# Fitting a minibinder to a DUF4352 protein

A valine on a loop of the target offered two kinds of grip: a greasy side chain to lean on and a backbone open to hydrogen bonding. It belonged to a DUF4352 domain-containing protein from Bacteroidota, at a site built from both loops and helices.

The target sequence, possibly a single domain of that protein: MPSTGDKFVVVLKNNHLGWGTYRKTNSRGKIVGESYLPIPKKYAVNFSITNKDDKSRSNVYLFSTNDGFLRNKELKASGNRKKGCKYAKNLHGNGDLKLLTPWFVHISAVKGTEIEIEFVSSTEIKLTKIK

The starting design, an 80-residue minibinder: QPNFTEAEFANAFLAAMQPPGENGKEGPDGYSAEELLERAIRLARRYRSARLTRKYLRFFARNFADPKFAEIRRLFLRSQ

Backbone model:
């Protein structure tokens, strides 16, 4: 599980900002404003950020944004299950795939925006817009 | 003075832009630009906030490939 002070920075791409509106698969319908954060493999492994197939721990983290816009919300770590891999590849709103979008609008996020994901404990994340 | 949070507006905006349907051809492509514009105008009137509506239309116009959001943003600005 993650430790206090574990952190990494991700660079947003169009798919993180709402690409789900133009889904390229036929697995589900389009969701306007679906948004997420990527988890690079090295950090998922090094910090033990795991999906629901890891029964030893929860894949849901409390989070707040550093600017206070979102407080005490939940992110779910997901992805890689079809490959038999327990290490997650995405963080998205738990039970709400649109949860991050209002914050992305609030911070004027675009392709190239940098977000810091910091574990302030093993169960809690702080998100910060770096640039 | 508004009786709503920006998060409440955001949820209403996202719901207003979500067309019905499953499995592929619906979504923003399922609504005409005129229908989406009408929804944006109703939302701005309901929340008394053309400013927030412009902000969300700008975000979608900048970050989505669908040209309808850029068109709707231009038309919305003209309608004010």
């Amino acid at each position: 599980m993650p430790s206090t002070g574990d952190k990494f920075v991700v660079v947003l791409k169009n798919n993180h900002l709402g690409w789900g509106t133009y889904r390229k698969t036929n697995s589900r319908g389009k969701i306007v404003g679906e948004s997420y954060l990527p988890i690079p493999k090295k950090y998922a492994v090094n910090f033990s950020i795991t999906n629901k197939d890891d029964k030893s721990r929860s894949n849901v983290y409390l989070f707040s944004t550093n600017d206070g816009f979102l407080r005490n919300k939940e992110l779910k770590a997901s992805g890689n299950r079809k490959k038999g891999c327990k290490y997650a590849k995405n963080l998205h709103g738990n039970g709400d795939l649109k949860l991050l979008t209002p914050w992305f609008v609030h911070i004027s996020a675009v392709k190239g925006t940098e977000i810091e994901i910091e574990f302030v404990s093993s169960t809690e994340i702080k998100l910060t817009k770096i640039k | 003075q508004p009786n709503f949070t920006e998060a409440e507006f955001a949820n209403a905006f996202l719901a207003a832009m979500q067309p019905p349907g499953e499995n592929g051809k619906e979504g923003p492509d399922g609504y005409s630009a005129e229908e989406l514009l009408e929804r944006a105008i109703r939302l701005a009137r309901r929340y008394r906030s053309a400013r927030l509506t412009r902000k969300y239309l700008r975000f979608f116009a900048r970050n989505f490939a669908d040209p309808k959001f850029a068109e709707i943003r231009r038309l919305f600005l003209r309608s004010q």

All structures and effects on binding described here came from computation, with nothing measured by experiment. Each candidate made one change to the working design, meaning the best design up to that point.

## 1. L14H

We began in the binder's first helix, where histidine replaced L14, a leucine resting against target K98 and T101. The candidate ranked far worse. It had no reliable pose, which suggested that a polar ring was a poor substitute for leucine's nonpolar packing.

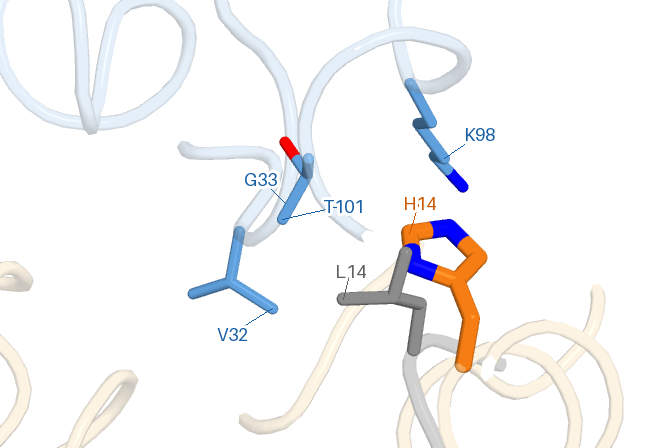
L14H is shown with the old side chain in gray, the new one in orange, and target V32, G33, K98 and T101 in blue. In every panel, a dashed line is a polar contact in that particular model; the description keeps to bonds found in a majority of the models.

## 2. L14E

The same leucine, beside target K98 and T101, next became glutamate. Predicted binding was much weaker, and the binder's placement was uncertain. Glutamate might have paired with the lysine, but a lysine also has a long hydrocarbon stem, which leucine probably suited better.

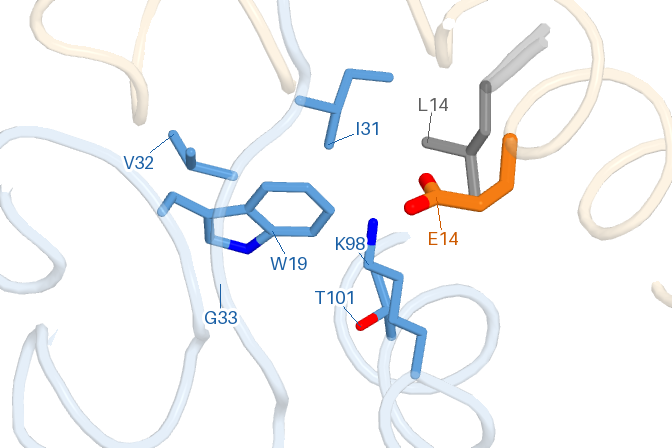
L14E is shown with target V32, K98 and T101.

## 3. F64S

Binder F64, in the loop after the third helix, lay against target G18 and T21. With serine there, the candidate greatly outperformed the start in silico and became the working design.

S64 hydrogen-bonded to target T21, and neighboring binder A65 gained both packing and a backbone hydrogen bond with that threonine. Binder F69 reached target V32, although binder L14 left target T101. The small hydroxyl side chain probably let the loop settle where the bulky ring had held it away.

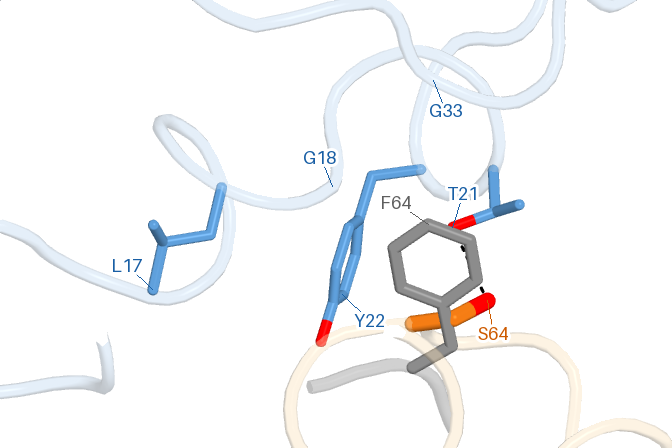
F64S is shown with target G18, T21 and Y22.

## 4. Q18F

In the new working design, the binder's loop residue Q18 touched target V32 and hydrogen-bonded to its backbone. Changing it to phenylalanine made predicted binding far weaker. No dependable pose emerged, plausibly because the ring added bulk while offering no hydrogen bond.

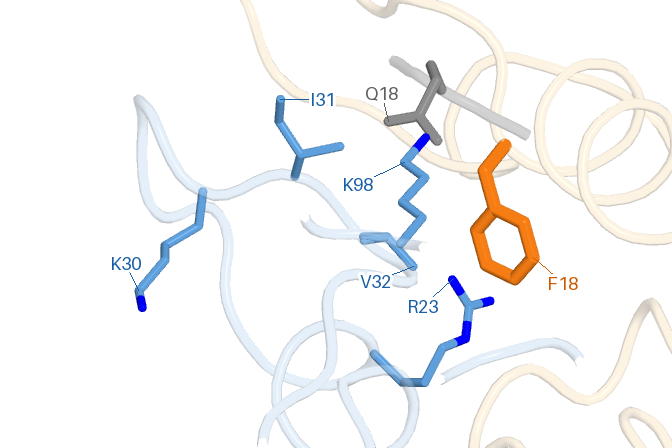
Q18F is shown with target K30, I31 and V32.

## 5. E6I

Isoleucine replaced E6, which leaned on the target's F69 from the binder's first helix. This candidate underperformed badly in silico and could not be placed with confidence. A nonpolar residue beside an aromatic ring seemed chemically reasonable, so the contacts left the result unexplained.

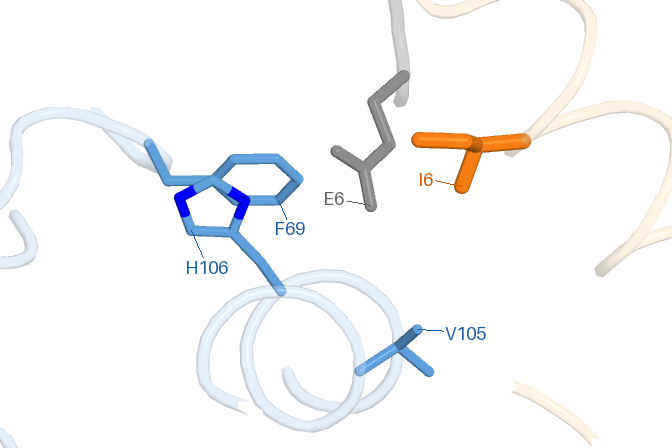
E6I is overlaid on the earlier design's pose, with target F69, V105 and H106.

## 6. N63R

From the binder's third helix, N63 touched target L17 and hydrogen-bonded to the backbone of target A109. Arginine in its place ranked far worse. It met target W19 instead, the binder shifted, and binder S64 and A65 lost their hydrogen bonds to target T21. The long side chain apparently could not reproduce asparagine's short tether.

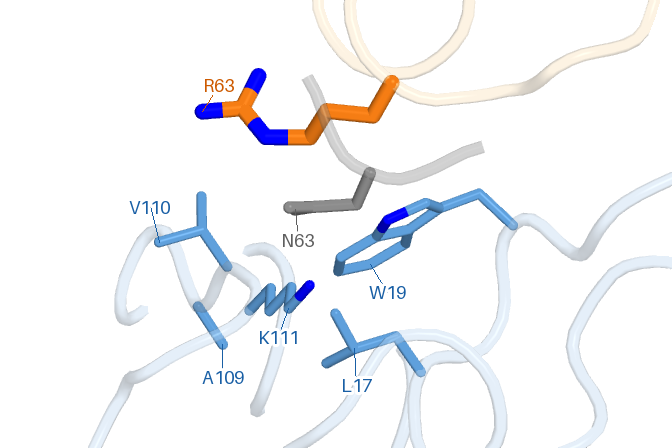
N63R is shown with target L17, W19 and A109.

## 7. A10E

Binder A10, in the first helix, sat against target P102 and was changed to glutamate. Predicted binding weakened sharply, with no trustworthy pose. A larger, charged group was probably hard to accommodate where a methyl had met the proline ring.

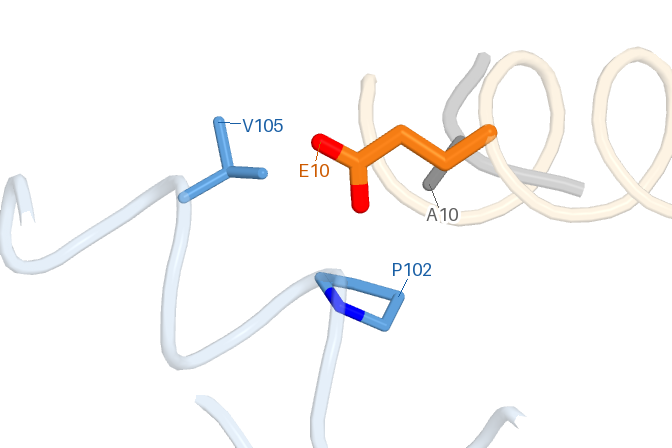
A10E is overlaid on the earlier design's pose, with target P102 and V105.

## 8. K55T

Threonine replaced K55, which reached from the binder's third helix to target V105 and H106. The ranking was much worse, and the binding arrangement was unresolved. Lysine's long stem may have supplied packing that short, branched threonine could not.

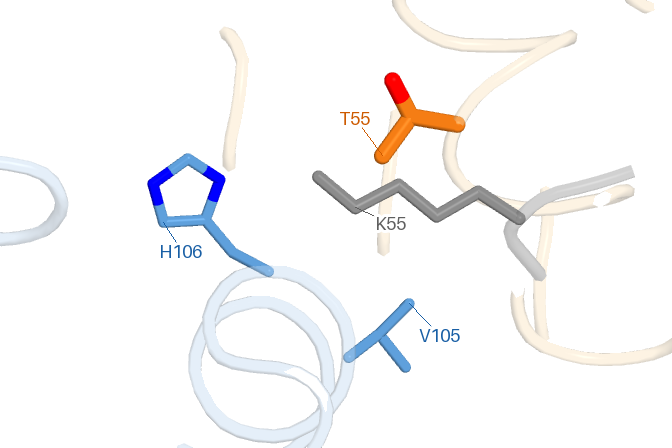
K55T is shown with target V105 and H106.

## 9. N63W

Binder N63, with its contact to target L17 and hydrogen bond to target A109, now became tryptophan. The candidate underperformed by a wide margin in silico.

The ring spread across target N14, L17, V110 and K111. Binder L14 also reached target P102, and binder D29 formed a salt bridge with target K30. These additions apparently did not repay the loss of the hydrogen bond to the target's backbone.

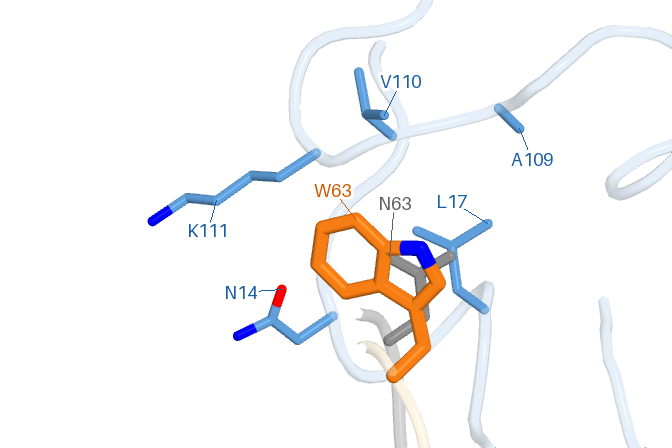
N63W is shown with target N14, L17, A109, V110 and K111.

## 10. F69L

The binder's own F69, in its fourth helix, rested on target V32. With leucine there, predicted binding was far weaker. Both L69 and binder F60 exchanged their earlier partners for target W19, and binder S64 lost its bond to target T21. The original ring may have helped hold its neighbors in position.

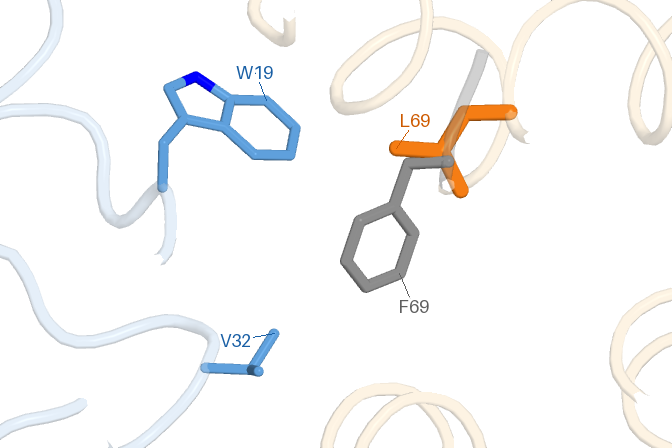
Binder F69L is shown with target W19 and V32.

## 11. F60Y

Binder F60, in the third helix, covered target V32 and G33, and tyrosine added just a hydroxyl. The result ranked far worse.

Y60 kept target V32 but lost G33. Other contacts rearranged, with binder A65 giving up its packing against target T21 and gaining a backbone hydrogen bond to target Y22. Perhaps the hydroxyl was awkward to bury, though the contacts gave no clear answer.

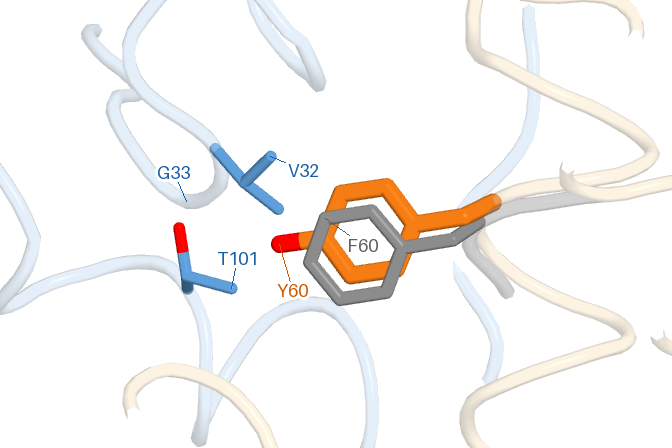
F60Y is shown with target V32, G33 and T101.

## 12. N63F

Phenylalanine took the place of binder N63, the link to target L17 and the A109 backbone. Predicted binding was weaker. The ring touched target L17 and V110, but the A109 hydrogen bond vanished, as did the one between binder S64 and target T21. Phenylalanine cost less than arginine or tryptophan, yet each result pointed to the value of the small amide.

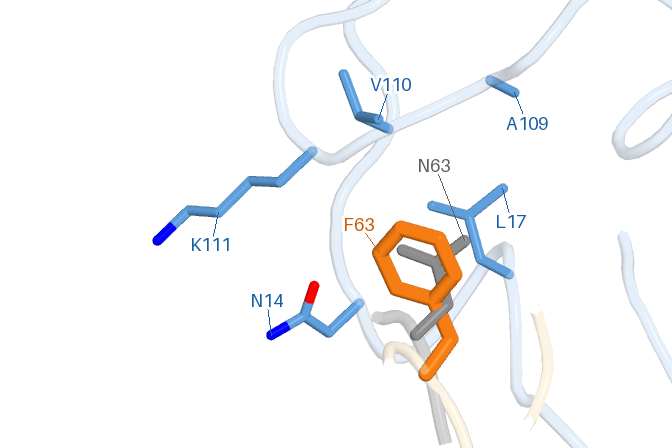
N63F is shown with target L17, A109 and V110.

## 13. F59N

F59, on the binder's third helix, nestled among target L17, F104 and V105. Its change to asparagine underperformed heavily in silico and left no credible pose. A small polar amide probably could not cover that hydrophobic patch.

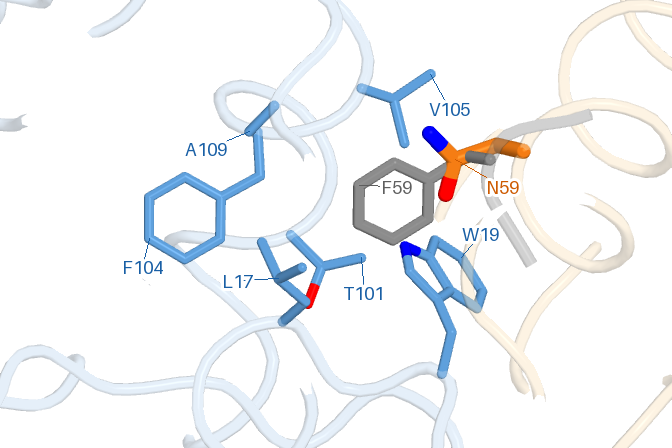
F59N is shown with target L17, F104 and V105.

## 14. Y56H

One turn earlier, binder Y56 lay against target V105 and was changed to histidine. This candidate ranked much worse, and its docking was uncertain. The smaller, more polar ring likely offered the valine too little nonpolar surface.

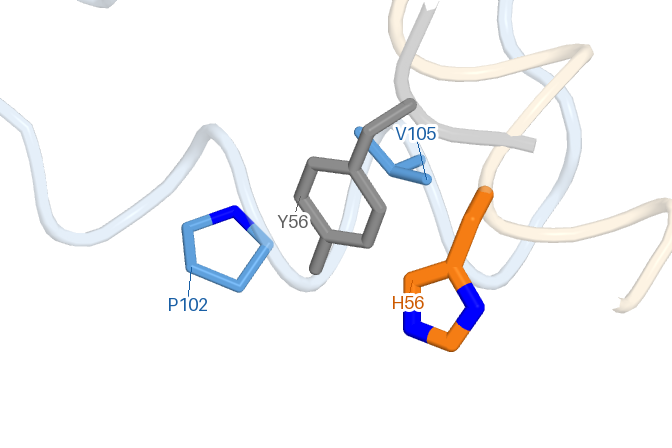
Y56H is overlaid on the earlier design's pose, with target P102 and V105.

## 15. M17L

Leucine replaced M17, which extended from the binder's first helix to target V32. The candidate underperformed in silico. L17 of the binder only grazed the valine, suggesting that methionine's reach and flexibility mattered along with its greasiness.

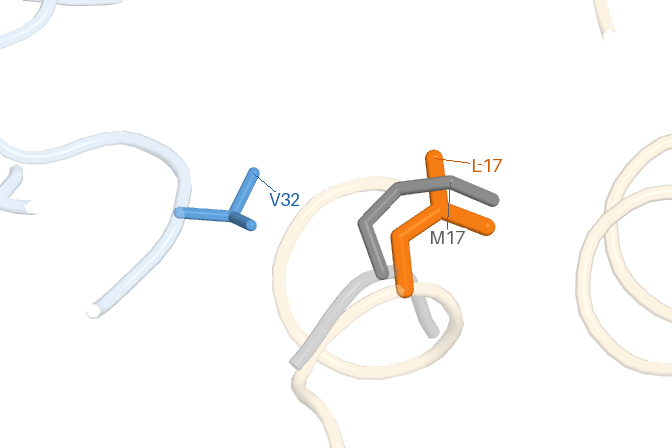
M17L is shown with target V32.

## 16. Q18V

Binder Q18, which met target V32 through both packing and a hydrogen bond, became valine. Predicted binding was much weaker. The packing survived, but the bond did not. The binder also moved, losing its hydrogen bonds from N63 to target A109 and from S64 to target T21. The amide seemed to help align the wider interface.

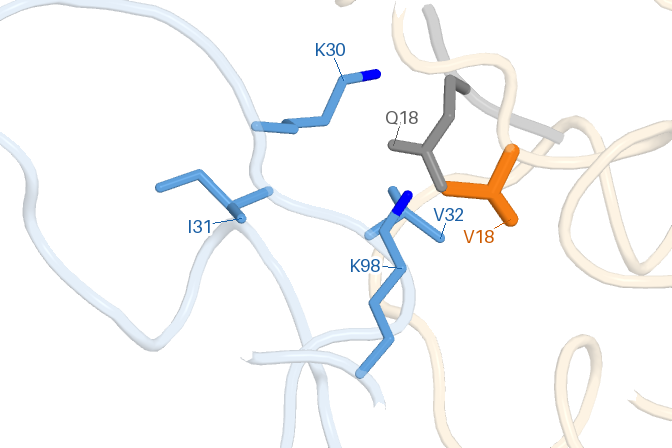
Q18V is shown with target K30, I31 and V32.

## 17. M17W

Binder M17, against target V32, was changed to tryptophan. It ranked worse. W17 kept the contact and binder K55 gained a hydrogen bond to the backbone of target H106, but binder Q18 lost its hold on V32 entirely. The large ring probably displaced its neighbor.

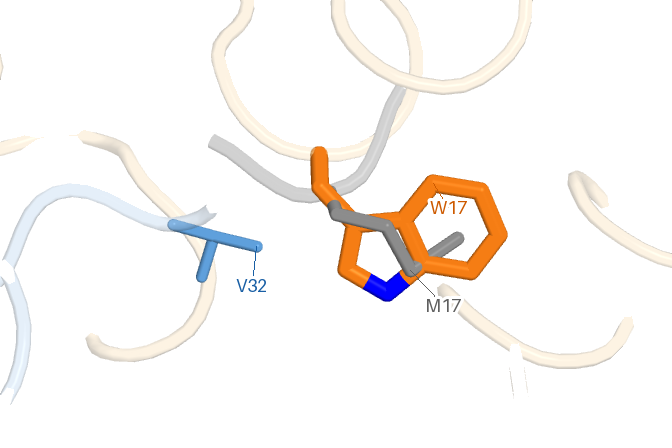
M17W is shown with target V32.

## 18. A10L

Leucine replaced binder A10, the small side chain facing target P102. In silico, the candidate underperformed severely. L10 touched target K98, T101 and P102, but the binder was repositioned, separating its Q18 from target V32 and breaking its S64 bond to target T21. Taken with glutamate, this suggested that the position had little room to spare.

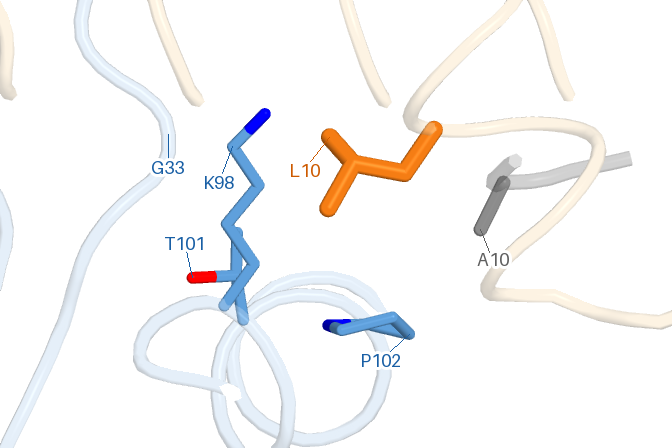
A10L is shown with target K98, T101 and P102.

## 19. Q18N

Asparagine shortened binder Q18, the amide touching target V32 and bonded to its backbone, by one carbon. Predicted binding was stronger, and this became the working design.

N18 preserved both interactions. Binder L14 also reached target V32, binder E26 formed a salt bridge with target K98, and binder D29 hydrogen-bonded to the backbone of target K30. The shorter tether may have drawn this part of the binder closer.

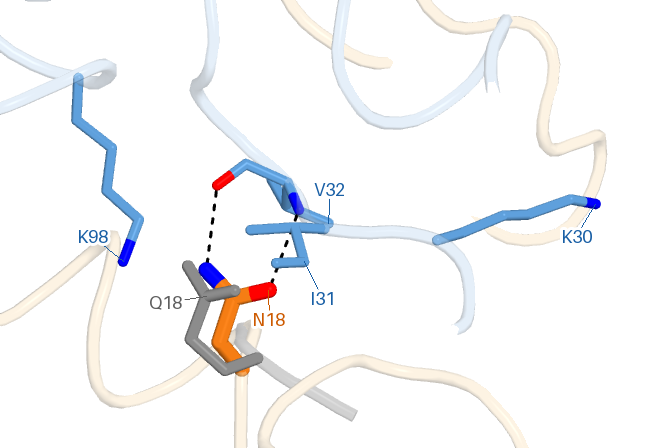
Q18N is shown with target K30, V32 and K98.

## What the predictions favored

The best design carried F64S and Q18N, ranked far better than the start, and had a confidently predicted interface.

Its sequence: QPNFTEAEFANAFLAAMNPPGENGKEGPDGYSAEELLERAIRLARRYRSARLTRKYLRFFARNSADPKFAEIRRLFLRSQ

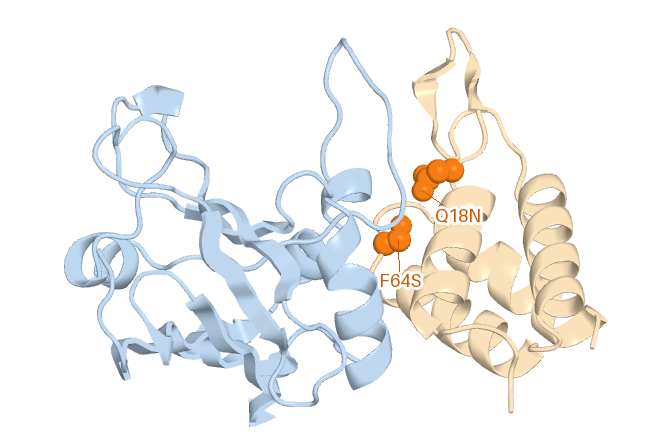
The final complex is shown with the target in pale blue, the binder in pale orange, and the changed side chains, N18 and S64, as orange spheres.

The predictions favored nonpolar packing held in register by short polar side chains. Against the target's helices, that meant binder F59 on the patch of target L17, F104 and V105, with the broad ring of binder Y56 and the long stem of K55 alongside. The first helix did best with nonpolar L14, a small A10 opposite target P102, and E6, whose advantage remained unexplained. Around target V32, the preferred binder residues were flexible M17 and the phenylalanines F60 and F69.

The polar anchors were compact: binder N18 to the backbone of target V32, binder N63 to the backbone of target A109, and binder S64 to target T21.

The predictions disfavored more polar replacements at binder positions 14, 56, 59 and 60, shorter side chains at 17, 55 and 69, and bulky ones at 10, 17, 63 and 64. They also argued against trading a hydrogen bond to the target's backbone for extra packing, since candidates that made that trade ranked worse even when the new side chain touched more of the target.